# Fitting a nanobody to a helical face of TsaB

A glutamate projects from a helix of the target and meets an arginine, a threonine and a tryptophan of the nanobody. The target is TsaB from the Parcubacteria group, the dimerization subunit of the tRNA threonylcarbamoyltransferase complex. All structures and binding effects described here are computed, not measured.

Target sequence: MIMIINTADEAKVFVGLVNDAKLVSAKRFLARHRQAEKLLVAIDKILKQNKVTLSDLTGVAVVTGPGPFTALRIGVVTANTLAWSLQCPVLGIKNDEFTNDRSLAKLVSEKMKHQQRGIVVPFYNKEPNITKKK

Starting nanobody: QVQLVESGGALVQPGGSLRLSCAASGFTVSTANMRWYRQAPGKEREWVATILGILGLTAYEDSVKGRFTISRDDARNTVYLQMNSLKPEDTAVYYCAKFNVNSDDDDEIDSWGQGTQVTVSS

Predicted complex (target, then binder):
Amino acid sequence: MIMIINTADEAKVFVGLVNDAKLVSAKRFLARHRQAEKLLVAIDKILKQNKVTLSDLTGVAVVTGPGPFTALRIGVVTANTLAWSLQCPVLGIKNDEFTNDRSLAKLVSEKMKHQQRGIVVPFYNKEPNITKKK
Amino acid sequence: QVQLVESGGALVQPGGSLRLSCAASGFTVSTANMRWYRQAPGKEREWVATILGILGLTAYEDSVKGRFTISRDDARNTVYLQMNSLKPEDTAVYYCAKFNVNSDDDDEIDSWGQGTQVTVSS
Repeated sequence: MIMIINTADEAKVFVGLVNDAKLVSAKRFLARHRQAEKLLVAIDKILKQNKVTLSDLTGVAVVTGPGPFTALRIGVVTANTLAWSLQCPVLGIKNDEFTNDRSLAKLVSEKMKHQQRGIVVPFYNKEPNITKKK
Repeated sequence: QVQLVESGGALVQPGGSLRLSCAASGFTVSTANMRWYRQAPGKEREWVATILGILGLTAYEDSVKGRFTISRDDARNTVYLQMNSLKPEDTAVYYCAKFNVNSDDDDEIDSWGQGTQVTVSS
């Protein structure tokens, strides 16, 4: 099974499980507070609810952007850490490579076949001239 | 039955370090989800750090990230909070908590410890 993480859209959190190019379970919610912690809780819940052990995970995919720096970092760091702990590949997916959950699951399944172990980095390039608010 | 006992709280100077311990009984920390909370005088109890027992993954409140580390020793059935670069704003009673995840409420706390006082003052 492959886990998909998407935190590229501010407080929105998505966690999915993919088997044979099919999204078999997903959690989607808003986390305006403790987004990093709530992401980890969602990962634990989806694994328990689907009776998936850590050894059943063969890869982790994460949406790397473009998107806000803070939100992307939460998902990308979590995915890299999880993949390193599991000794499995991690795959980065950009927002413009999929249109819905079904297309995302198919894309991840295909790309993961050729993915090697490593690290993914966020892609922040949404708006190069940032005006900061006080 | 289920018990959490915090220790290690002390008076320290700013910039100092402390390690808090949470000794658990009645369950195994390696399969449980554990949090640290803190409560400053006159404030509500706030989340500090989480460790997920099965995954061992950690998360931190923004103001402590990079300074605090949650960890565990499965042999001693104990959860730790290593606190470095302490600031006066870290002064609080620190609580260890056990929680279970469910589909409807992931903020529900099963068990609380009694707390340990950390004071950061010159």

Residues are numbered sequentially along each chain, without an antibody numbering scheme. The glutamate is target E37, and its helix continues through L40, V41, D44, K45 and K48. Each variant is compared with the reference, the best design so far, beginning with the starting nanobody.

## CDR2 and CDR3 along the helix

L55→Y replaces a CDR2 leucine that rests against target I43 and L54. Predicted binding is much weaker. The variant has no reliable pose, so the reason is an inference: the larger, rigid ring may not fit this nonpolar patch.

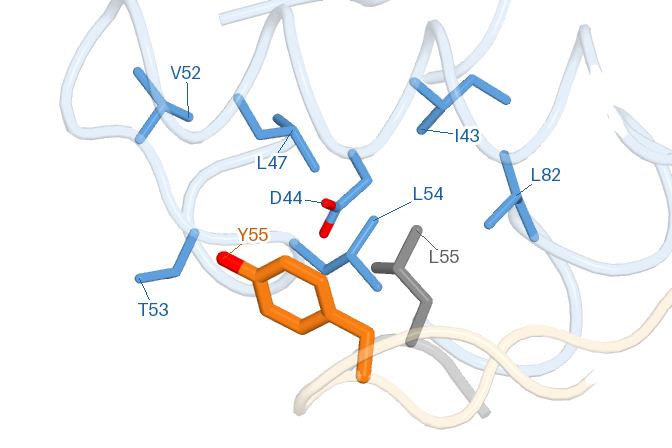
Binder L55→Y near target I43, L54 and L82, with the old side chain gray, the new one orange and target residues blue. Dashes in these pictures mark polar contacts in a single prediction; the text counts only contacts that most of the models share.

In CDR3, V101→F enlarges a valine that touches target V41 and K45. This is predicted to destabilize the complex severely. No dependable contacts emerge, but a valine lying close to a helix may leave too little room for a phenyl ring.

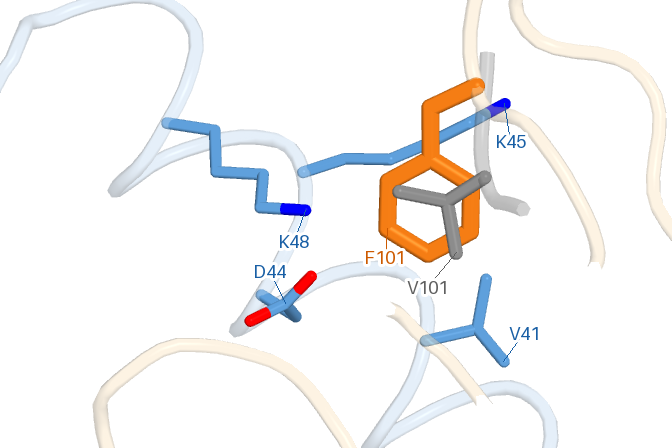
Binder V101→F with target V41, D44, K45 and K48.

Binder T50 lies against target E37 and hydrogen-bonds to it. With T50→R, the predicted effect is strongly negative, and the binding geometry becomes uncertain. Although arginine complements glutamate in charge, it is probably too long for a position where threonine already reaches its partner.

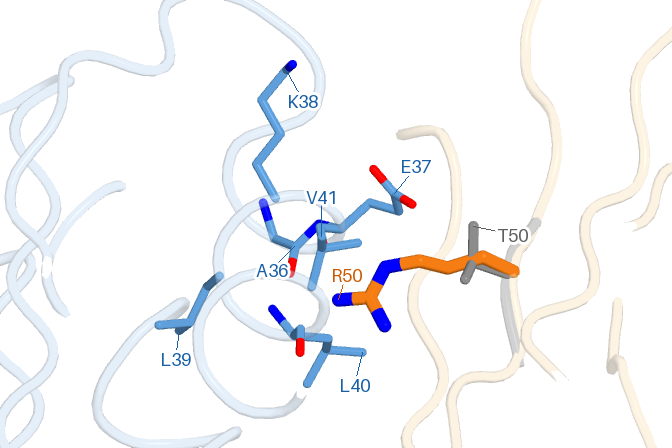
Binder T50→R, laid onto the reference pose, beside target residues A36 to V41.

L57→I moves a branch in the CDR2 side chain that contacts target L40 and T81. The replacement is predicted to weaken binding sharply, leaving no trustworthy pose. Since the two residues are isomers, shape is the likely cause: isoleucine branches nearer the backbone and may distort the packing.

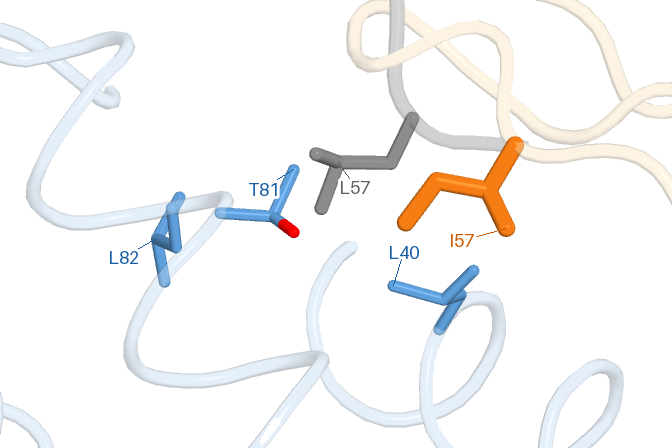
Binder L57→I among target L40, T81 and L82.

L55→V shortens the binder leucine that meets target I43 and L54. Predicted binding is far weaker, and the nanobody cannot be placed with confidence. Valine may fall short where tyrosine seems too bulky, which suggests a preference for leucine's size and shape.

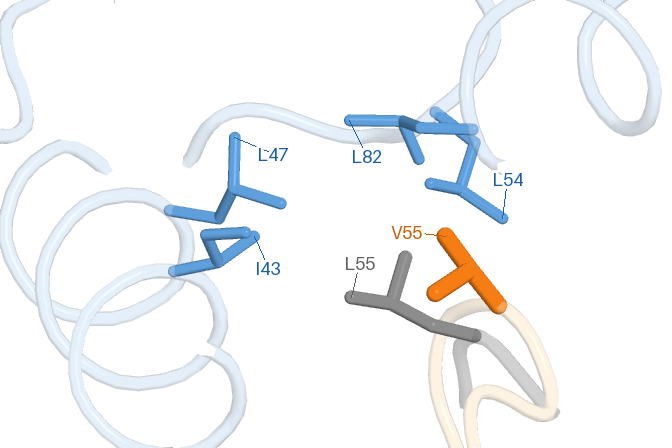
Binder L55→V facing target I43, L47, L54 and L82.

## CDR3 around target V41 and K45

Binder N102 has a backbone hydrogen bond with target K45, and N102→Q lengthens its side chain by one methylene. The predicted effect is negative. No settled pose is available, and the old contact does not explain the result, since a backbone bond could in principle survive.

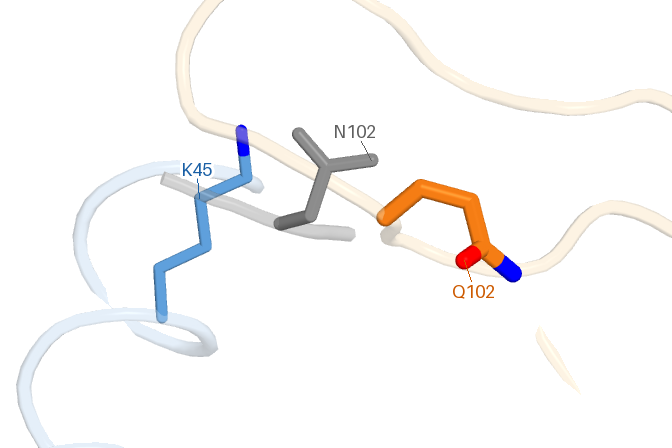
Binder N102→Q next to target K45.

D106→W replaces a binder aspartate that forms a salt bridge with target K38 and touches V41. It is predicted to stabilize the complex greatly, and this variant becomes the reference. The tryptophan spreads across target F29, K38 and V41. Elsewhere in the loop, binder V101 gains contact with target D44, while target K45 acquires a backbone hydrogen bond with binder S103 and a salt bridge with binder D104.

An exposed salt bridge often contributes little because water competes for both charges. Covering nonpolar surface, which includes the stem of a lysine, probably gains more here and may help seat the whole loop.

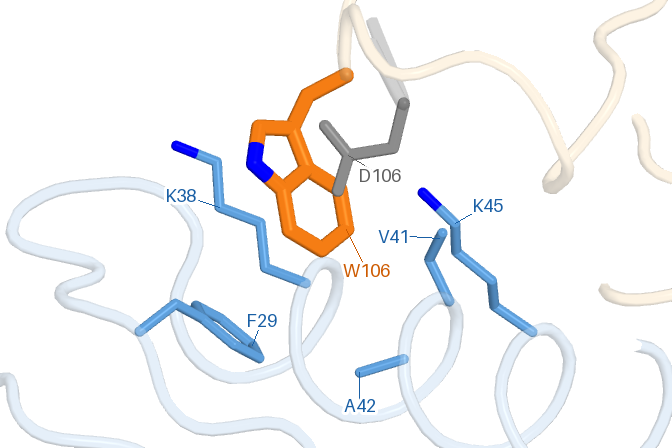
Binder D106→W with target F29, K38, V41 and K45.

With W106 carried forward, F99→Q puts an amide in place of the binder ring that lies on target V41. Predicted binding is much weaker. The new contacts are uncertain, but glutamine would likely be a poor cover for valine, whose side chain offers no hydrogen-bonding partner.

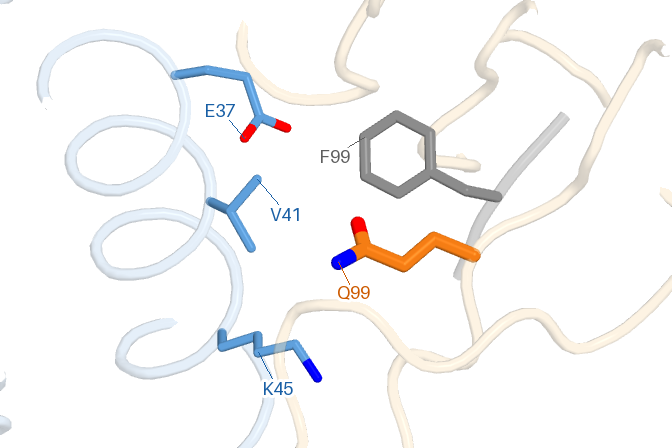
Binder F99→Q near target E37, V41 and K45.

## The charges at target R34 and E37

Binder D107 forms a salt bridge with R34, on a target loop. D107→Y is predicted to destabilize the complex substantially and yields no convincing pose. Loss of the charge pair is the simplest explanation. An aspartate-to-aromatic exchange that suits position 106 evidently need not suit its neighbor.

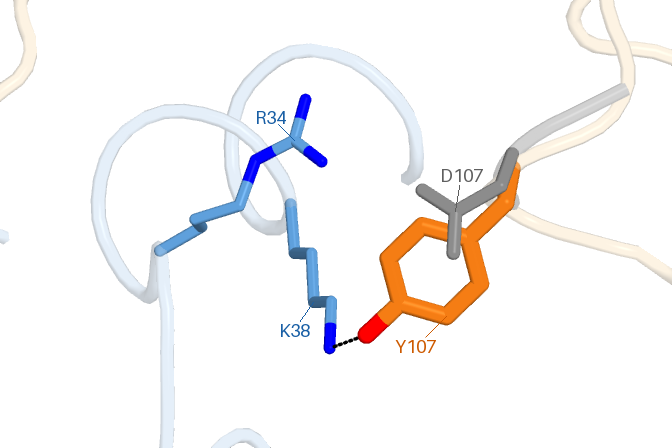
Binder D107→Y beside target R34 and K38.

In CDR1, R35→Y removes an arginine that pairs with target E37 but also sits near the positive charge of target R34. The predicted effect is strongly negative. Although the variant's arrangement is unresolved, the salt bridge appears to be worth more than any relief from repulsion.

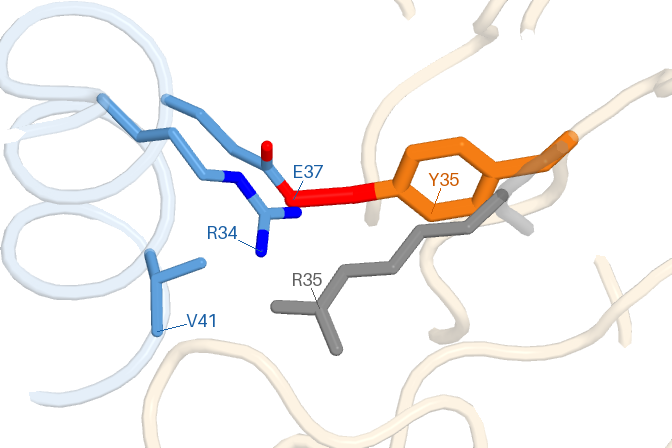
Binder R35→Y with target R34, E37 and V41.

D107→K reverses the charge of the binder's salt-bridge partner for target R34. This is predicted to weaken binding greatly, with no reliable placement of the nanobody. Lysine would be expected to repel the arginine, and the tyrosine and lysine variants together point to a need for negative charge here.

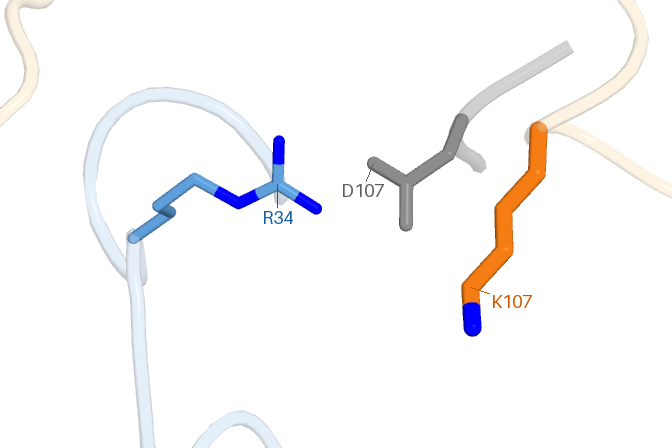
Binder D107→K opposite target R34.

## The helix from target L40 to K48

In the reference, binder N33 hydrogen-bonds to target D44. N33→S offers a shorter polar group, and predicted binding is far weaker. The pose is too uncertain to interpret, though the serine hydroxyl may simply be unable to reach the carboxylate.

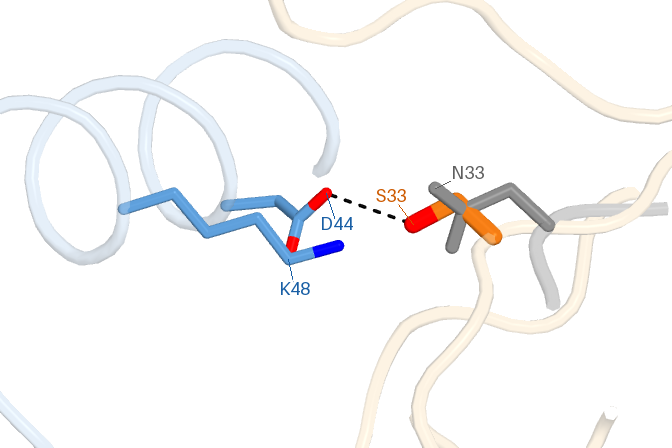
Binder N33→S near target D44 and K48.

L52→G strips away a CDR2 side chain that nestles against target L40 and V41. The replacement is predicted to destabilize the complex severely, and no well-defined interface results. Glycine probably leaves a gap over these nonpolar residues and may also loosen the loop.

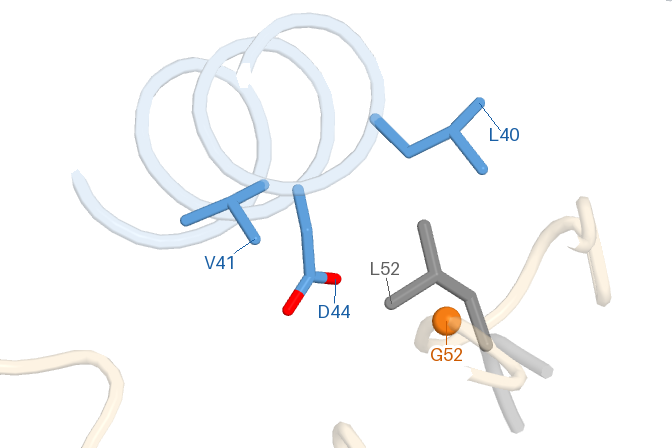
Binder L52→G beside target L40, V41 and D44.

Its neighbor in the binder, G53, makes no lasting contact with the target. G53→R is predicted to strengthen binding greatly, so R53 joins W106 in the reference. The arginine lies along target D44 and forms a salt bridge with it, and binder I54 gains contact with target I43. These additions apparently outweigh the cost of bringing a positive charge close to target K48.

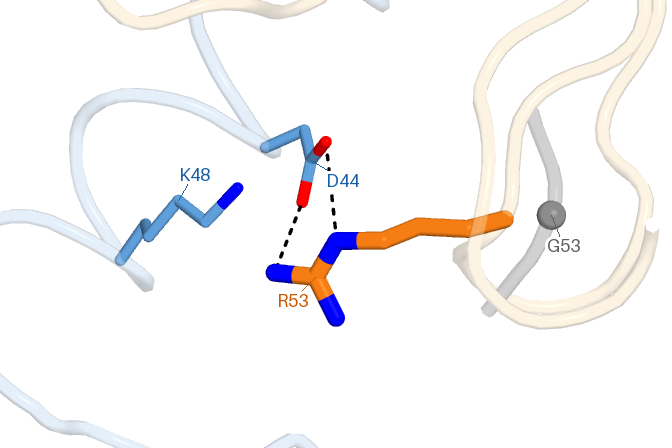
Binder G53→R with target D44 and K48.

R53→Y exchanges that arginine, paired with target D44 and close to K48, for a neutral aromatic residue. Predicted binding is weaker, and the reference keeps R53. Tyrosine finds no consistent partner, and binder I54 loses its contact with target I43. This suggests that arginine's benefit comes from charge and reach more than from bulk.

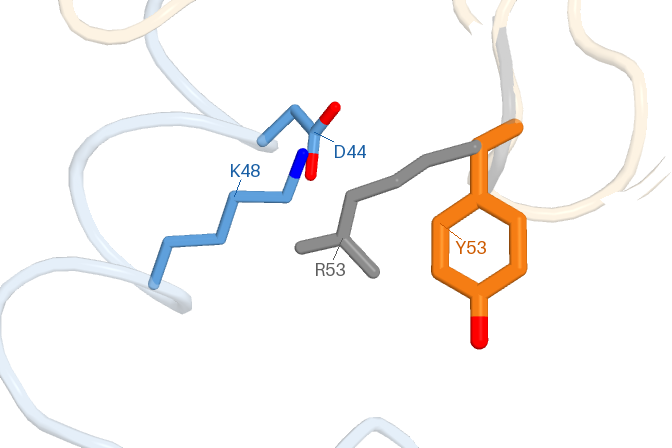
Binder R53→Y alongside target D44 and K48.

In the current reference, binder N102 only grazes target K45 and K48. For N102→L, the predicted effect is positive, and the replacement is carried forward. Leucine settles against target K48, plausibly using the hydrocarbon part of the lysine. The earlier glutamine added length but stayed polar, so nonpolar character may be the difference, although the two variants come from different references.

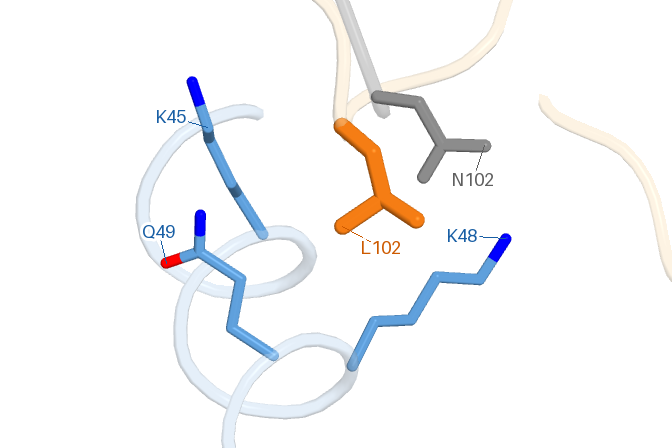
Binder N102→L near target K45, K48 and Q49.

## The assembled interface

The best design overall carries G53→R + N102→L + D106→W, and its predicted binding is far stronger than that of the starting nanobody. Its interface is modelled with confidence.

Final nanobody: QVQLVESGGALVQPGGSLRLSCAASGFTVSTANMRWYRQAPGKEREWVATILRILGLTAYEDSVKGRFTISRDDARNTVYLQMNSLKPEDTAVYYCAKFNVLSDDWDEIDSWGQGTQVTVSS

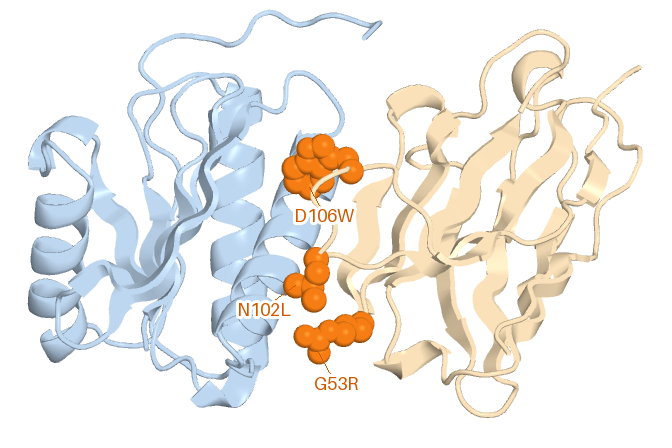
The whole final complex, with the target pale blue, the binder pale orange and the side chains that differ from the start as orange spheres.

## What this face of TsaB asks of a binder

The predictions favor closely fitted nonpolar side chains along the target helix. In CDR2, that means leucines at 52 and 57 over target L40, and a leucine at 55 against target L54. In CDR3, it means F99 and a compact V101 on target V41, a broad tryptophan at 106 across target F29, K38 and V41, and a leucine at 102 beside target K48.

Around this packing, they favor polar partners of matching charge and length. Target E37 takes binder R35 and the short T50, target D44 takes binder N33 and R53, and target R34 takes binder D107. Binder D104 also pairs with target K45, though no variant tests its contribution.

The predictions argue against aromatic bulk at binder positions 55 and 101, a long arginine at 50, shorter side chains at 33, 52 and 55, altered branching at 57, and glutamine at 99 or 102. They also discourage giving up the charges at 35, 53 and 107. The one salt bridge traded away with a predicted gain is at 106, where the replacement finds a nonpolar surface to cover.